# Side-chain swaps in a minibinder against a Cellulomonas methyltransferase

The target was methylated-DNA--protein-cysteine methyltransferase from Cellulomonas, possibly a single domain of it.

Target sequence: MTVRVLATRPDGPTVHTEVGSPMGAVTLIGVGEVLTGLLLPATRERNVTAAGAYGPRDDTALTAARTQLTEYLTGERSDFDLDVHLVGSAFQVRVWEGLLRIPYGQTWSYGELAADIGYDPRTSSRAVGAANGANRIAVVVPCHRVIGANGTLTGFAAGIERKRFLLDLERPPVPAESTLF

Starting minibinder sequence: MSKDAAERFARLFERYENAPDPEDRRFYRNAIIRNLMRYLIREEGDDFDHEGFQRAYRRAQKMFDRLARRRRRRR

This is the structural model for those sequences.
Amino acid sequence: MTVRVLATRPDGPTVHTEVGSPMGAVTLIGVGEVLTGLLLPATRERNVTAAGAYGPRDDTALTAARTQLTEYLTGERSDFDLDVHLVGSAFQVRVWEGLLRIPYGQTWSYGELAADIGYDPRTSSRAVGAANGANRIAVVVPCHRVIGANGTLTGFAAGIERKRFLLDLERPPVPAESTLF
Amino acid sequence: MSKDAAERFARLFERYENAPDPEDRRFYRNAIIRNLMRYLIREEGDDFDHEGFQRAYRRAQKMFDRLARRRRRRR
Repeated sequence: MTVRVLATRPDGPTVHTEVGSPMGAVTLIGVGEVLTGLLLPATRERNVTAAGAYGPRDDTALTAARTQLTEYLTGERSDFDLDVHLVGSAFQVRVWEGLLRIPYGQTWSYGELAADIGYDPRTSSRAVGAANGANRIAVVVPCHRVIGANGTLTGFAAGIERKRFLLDLERPPVPAESTLF
Repeated sequence: MSKDAAERFARLFERYENAPDPEDRRFYRNAIIRNLMRYLIREEGDDFDHEGFQRAYRRAQKMFDRLARRRRRRR
């Protein structure tokens, strides 16, 4: 199962819906079943677009994303089987596609991500970090899985507490912990 | 709840109680709450929505606190 990046935006109106989480209400944005945004609750800072960019509320849309996000938040799912459409520069999209290669429960440094997408870690890590922070589809495009080389939790638009929450959720279990249900 | 699930809960609580540092303690607390959420969401009925999730989450936190207090009295 995998996240599929669609090259073109599907036809239809943009709509939004909400999913409850331990972090607060999560906003899903998309077209039919194609996810184009996932916004964690912001406290001070966010890449929030105007209400028109969200579209009207439609709780009949994005049903796969709603179900799978709930399963992820309860620990029942470690991967997503969703179609997404990424809107950004060629460089941003390349970074975001690189994020999708970071396995659940693992983290990369910004330099490791730069190297993965074919850039020099010494000169590109800042630009990669900026693109990571511009991610429009949090969780599903796992920008929380990139951390500083010394383990610092910087570069996450929804804040350090939410990044820590997501990393804790994904933390590999100890051997006896693997039989949770 | 099945017998196997009860045993898994017991193991998670034991790890929580014996956690060597606050990070592991938080990790096991969150794992227990997630497992409680699975059962409570099923009790919320046909439509899983934001309000239903938030109700289940608050209830799971209260259940965790109650169960943790009971287990401390046994130790």

All structures and outcomes here were computed, and none was measured in an experiment.

## 1. E7R+F48V+H50N

The E7R+F48V+H50N variant was predicted to engage the target far more strongly than the starting design, which served as the first reference. In binder helix 3, N50 lay against target G20 and A25, as H50 had. In the preceding loop, F48 had grazed target T70, whereas V48 made no lasting contact. Position 7 in helix 1 stayed out of the interface with either charge.

Elsewhere, binder E23 and D47 gained salt bridges to target R164 and R66, respectively. Binder F27 settled against target P173, and binder L12 left target L180. These indirect changes may explain the gain, but no single swap could be credited. The variant became the reference, carrying all three swaps forward.

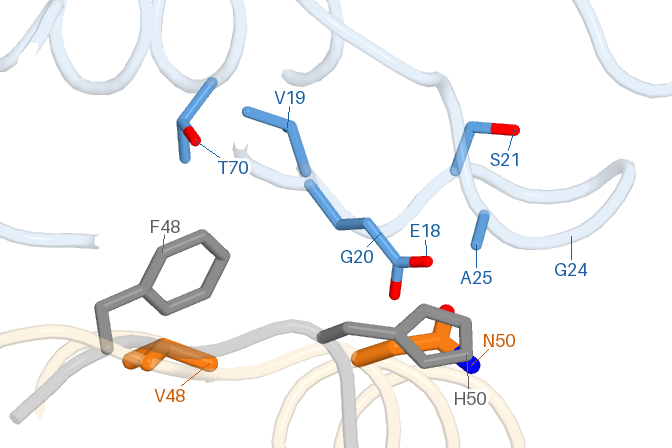
H50N and F48V near target E18, V19, G20, S21, G24, A25 and T70, with old side chains gray, new ones orange and target residues blue. In every panel, a dashed line is a polar contact in that particular model; some don't hold up in repeat predictions, and the text doesn't count them.

## 2. Y57L

The Y57L variant was modelled as a far worse binder than the reference. Y57 in binder helix 3 had rested against P22 in a target loop. Leucine only brushed that proline, and the binder shifted on the target. Aromatic rings pair well with proline rings, so the flat face of tyrosine probably gave support that a branched side chain could not. Y57 was kept.

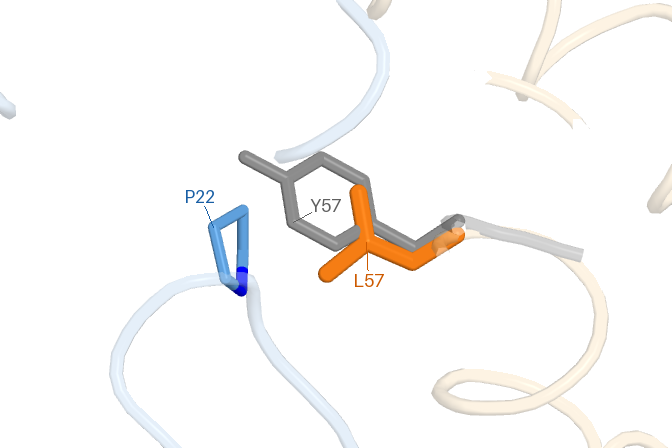
Y57L beside target P22.

## 3. I41V

The I41V variant's predicted grip on the target was tighter than the reference's. In binder helix 2, both isoleucine and valine made only glancing contact with T70 and T74 on a target helix. Elsewhere, the salt bridge from binder E23 to target R164 disappeared, which suggested it was dispensable. Valine retained the branched, nonpolar character with one carbon fewer, but the contacts did not explain the improvement. I41V was carried into the new reference.

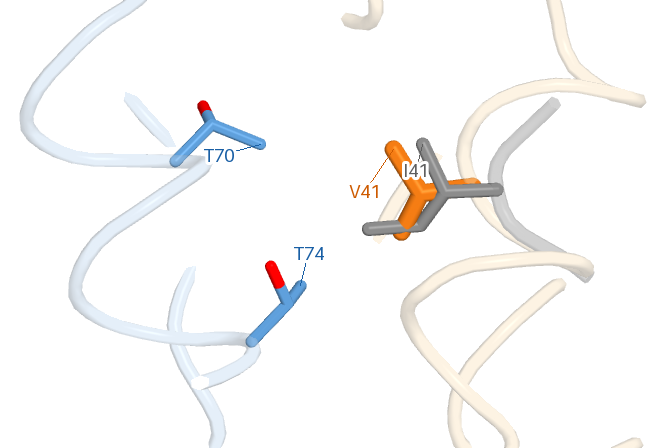
I41V beside target T70 and T74.

## 4. R15E

Grafting R15E onto the reference left its computed grip about the same. R15 in binder helix 1 had leaned on target P175, while glutamate found no consistent partner. Since both the charge reversal and the lost contact were tolerated, this arginine seemed to contribute little at this stage. The reference kept R15.

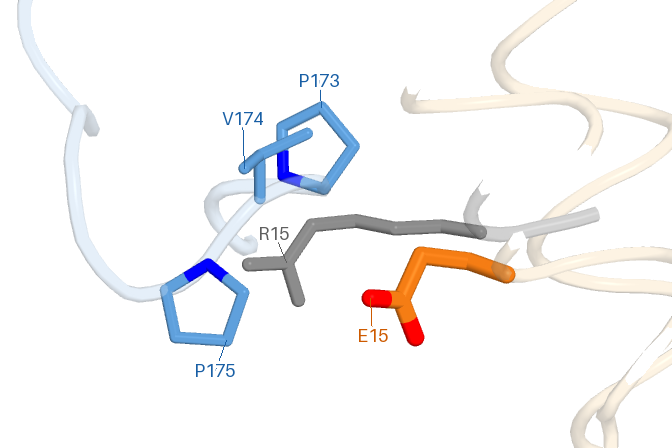
R15E near target P173, V174 and P175.

## 5. D46F

When D46F was examined, predicted binding was greatly diminished. Neither aspartate nor phenylalanine at this binder loop position held a contact with the target, although binder R34 lost its contact with target G75. Aspartate often suits exposed turns, and a large hydrophobic ring may have disturbed the loop between helices 2 and 3. The contacts alone did not account for so large a loss. D46 was kept.

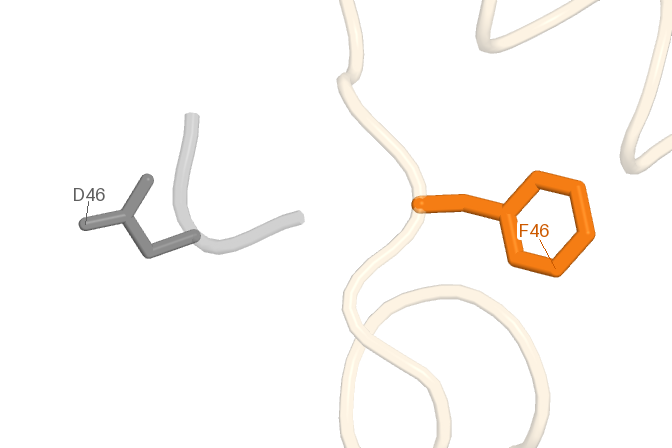
D46F, with the old binder laid onto the new pose and no target residue near enough to draw.

## 6. R38T

Following R38T, modelled affinity fell far below that of the reference. R38 in binder helix 2 had lain along target T74 and E76, where a target helix gives way to a loop. Threonine scarcely reached either residue, and the binder moved. Arginine's length probably mattered for spanning this gap, and its positive charge would also suit the acidic E76. The swap was dropped.

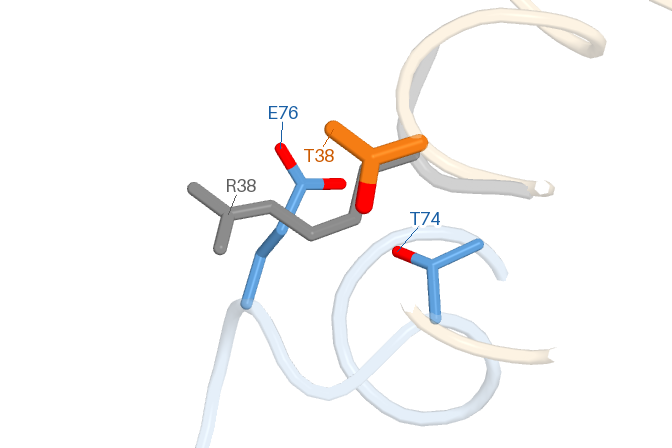
R38T beside target T74 and E76.

## 7. Q54N

The Q54N variant was predicted to engage the target far less strongly than the reference did. Q54 in binder helix 3 had formed a hydrogen bond to the backbone of target S21. Asparagine made no persistent contact, and nearby binder N50 also lost touch with target A25. Both side chains end in an amide, but asparagine is one methylene shorter, so the likely problem was reach. Q54 was kept.

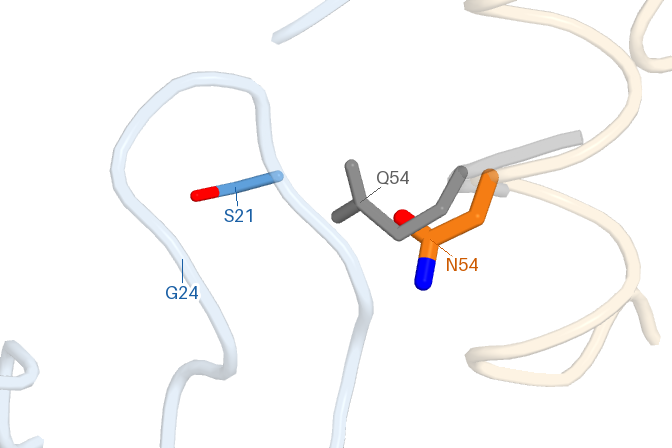
Q54N near target S21 and G24.

## 8. R15A+R38Y+F53Y

The R15A+R38Y+F53Y variant was, by prediction, a far worse binder than the reference. Beforehand, binder R15 had met target P175, binder R38 had met target T74 and E76, and F53 in binder helix 3 had covered target G20, S21 and P22. The variant could not be placed reliably on the target, so its contacts were unknown.

Tyrosine would replace a flexible cation with a rigid ring at position 38 and add a hydroxyl needing room and a partner at position 53. Either might have hurt, but the effects of the swaps could not be separated. None was kept.

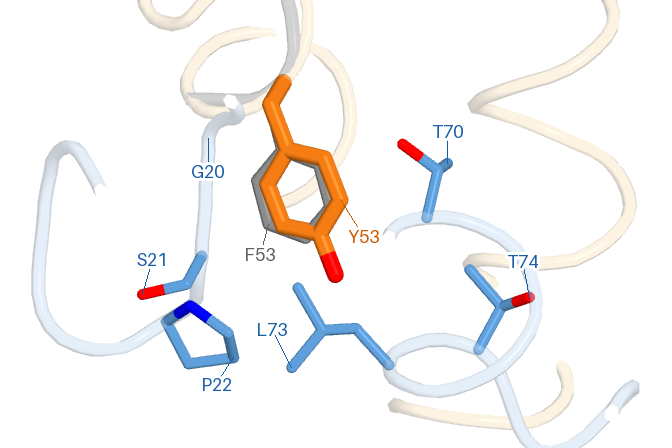
F53Y with target G20, S21, P22, T70, L73 and T74, the variant laid onto the earlier design's pose.

## 9. M37Y

The M37Y variant's computed grip was far looser than the reference's. M37 in binder helix 2 had only skimmed target T74, yet with tyrosine there the model found no dependable binding arrangement. A light contact did not necessarily mean spare room: flexible methionine may have fitted a space that a broad ring could not. M37 was kept.

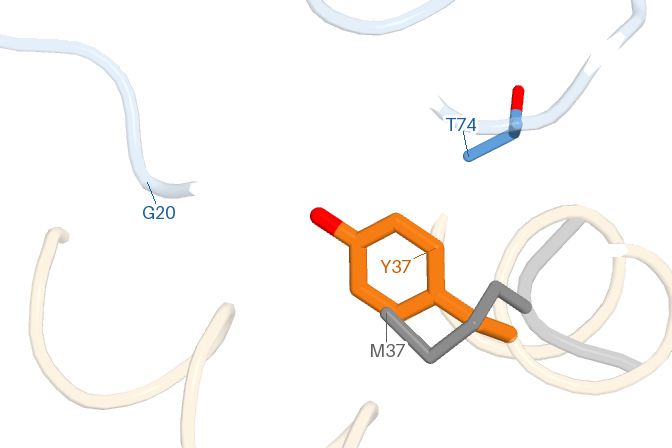
M37Y with target G20 and T74, the variant laid onto the earlier design's pose.

## 10. F53M

Introducing F53M into the reference greatly loosened its predicted grip. Binder F53 had spread across target G20, S21 and P22, while the methionine variant's position on the target was uncertain. Glycine leaves the backbone accessible and proline offers a nonpolar ring, so this stretch plausibly favored a flat aromatic partner. Hydrophobic character alone appeared insufficient, and F53 stayed.

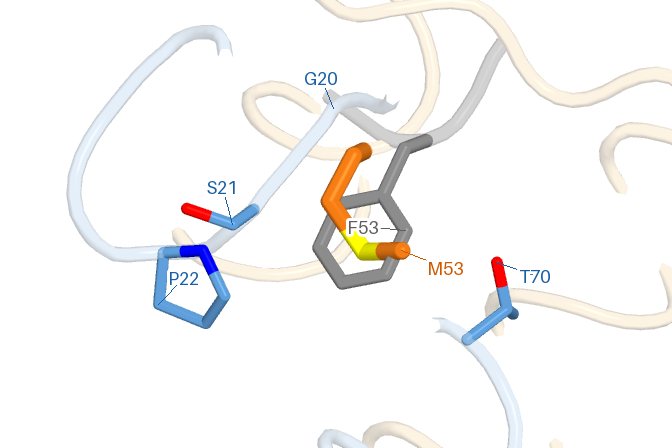
F53M near target G20, S21, P22 and T70.

## 11. N50Q

N50Q was examined next, and it sharply diminished modelled binding. Binder N50 had sat against the small target strand residues G20 and A25. With glutamine, no trustworthy placement emerged. The extra methylene may have pushed the amide out of a close fit. Because the larger histidine had made the same contacts in the starting design, shape or flexibility seemed a likelier cause than size alone. N50 was kept.

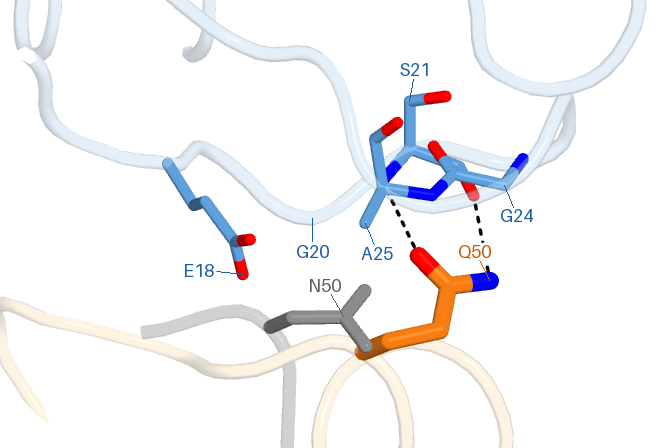
N50Q near target E18, G20, S21, G24 and A25.

## 12. R15A+Y57L+Q61K

Following R15A+Y57L+Q61K, predicted affinity decreased greatly relative to the reference. Alanine at binder position 15 gave up the contact with target P175. Binder L57 still lay against target P22, and position 61 in helix 3 had no regular target partner before or after.

Y57L was a plausible contributor, given its result alone, which would mean that simply touching the proline did not replace what tyrosine provided. This variant did not isolate it, however. The reference was unchanged.

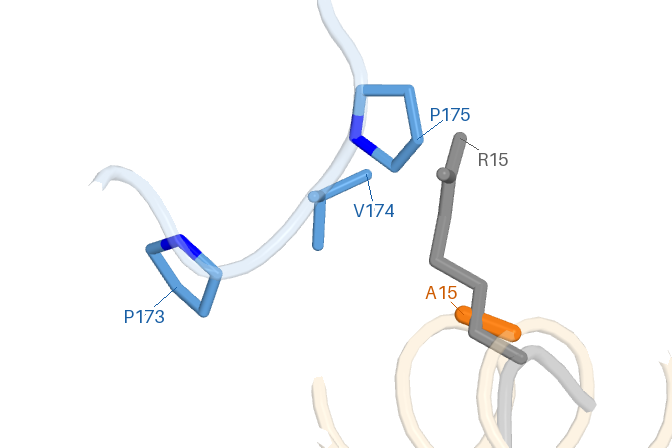
R15A near target P173, V174 and P175.

## 13. R11G+L12E+F53D

The R11G+L12E+F53D variant was expected from the model to engage the target far less strongly than the reference. In binder helix 1, R11 had lacked a stable contact and L12 had just reached target P173. Binder F53 had covered target G20, S21 and P22. The new complex was too uncertain for contacts to be assigned.

F53D put a small, charged group where even methionine had fared badly. Glycine could also have weakened helix 1, and L12E brought charge to a nonpolar position. The loss could not be divided among them, and all were dropped.

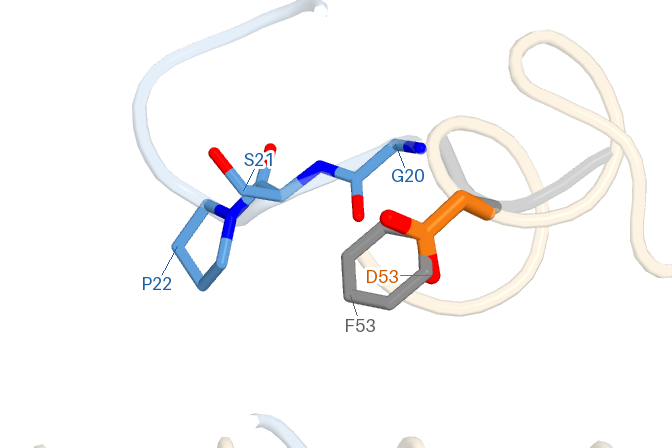
F53D with target G20, S21 and P22, the variant laid onto the earlier design's pose.

## 14. L12I

The L12I variant was modelled as a better binder than the reference. Where leucine had only grazed target P173, isoleucine nestled against both P173 and V174. Binder R8, R11 and R15 also came into contact with target V174, while the salt bridge between binder D24 and target R171 was lost. Moving the side chain's branch closer to the backbone apparently let helix 1 fit this nonpolar loop better, enough to outweigh the lost charge pair. The variant became the reference.

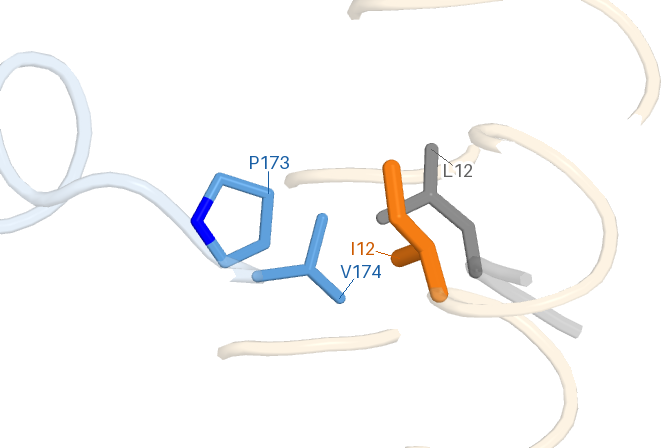
L12I beside target P173 and V174.

## 15. Y57L

With Y57L made on the updated reference, the predicted grip was looser than before. Binder Y57 had rested on target P22, and leucine made only marginal contact with it. The loss was smaller than in variant 2 but ran the same way, supporting the inference that this proline favored an aromatic partner. Y57 was kept.

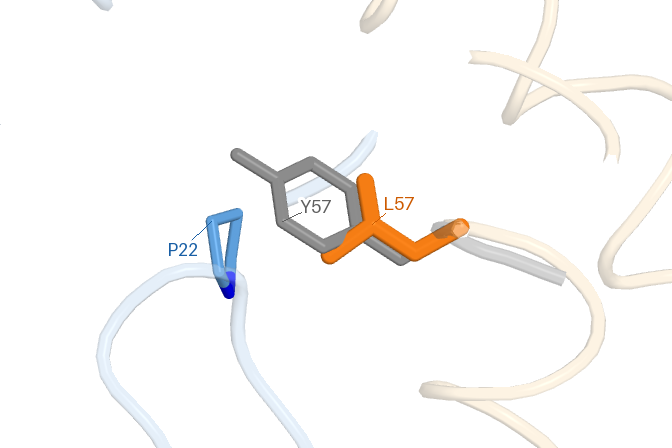
Y57L next to target P22.

## The final design

The best design overall was variant 14, which carried E7R+L12I+I41V+F48V+H50N. It was predicted to bind far better than the starting design, and its interface was modelled with confidence.

Final sequence: MSKDAARRFARIFERYENAPDPEDRRFYRNAIIRNLMRYLVREEGDDVDNEGFQRAYRRAQKMFDRLARRRRRRR

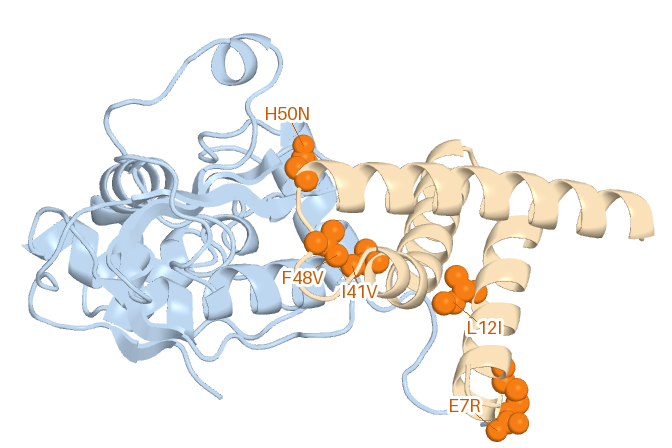
The whole final complex, with the target pale blue, the binder pale orange and side chains that differ from the start shown as orange spheres.

## What this target wants from a binder

The predictions favored a close fit between binder helix 3 and the target stretch from G20 to A25. That meant phenylalanine at binder position 53 over target G20, S21 and P22, and tyrosine at 57 against P22. Amide length mattered in both directions: the longer glutamine at 54 reached the backbone of target S21, while the shorter asparagine at 50 suited target G20 and A25.

On helix 2, the predictions favored a long, positive arginine at 38. In the final model it lay along target T74 and E76 and hydrogen-bonded to the backbone of T74 and G75. Nearby, valine was preferred to isoleucine at binder position 41, and methionine to tyrosine at 37. Binder R34 met target L73, T74, G75 and L169, and binder R42 and D47 formed salt bridges with target E76 and R66, respectively, though none of these binder residues was tested by a swap.

For the target's P173 and V174, the predictions favored a nonpolar isoleucine at binder position 12. Around it, binder R8, R11 and R15 contacted V174, and the untested binder residues F27, Y28 and A31 contacted P173.

The predictions argued against replacing the aromatic rings at 53 and 57, shortening 38 or 54, and extending 50 to glutamine. They also disfavored new aromatic bulk at 37 or in place of the loop aspartate at 46, even though those binder positions made little or no contact with the target.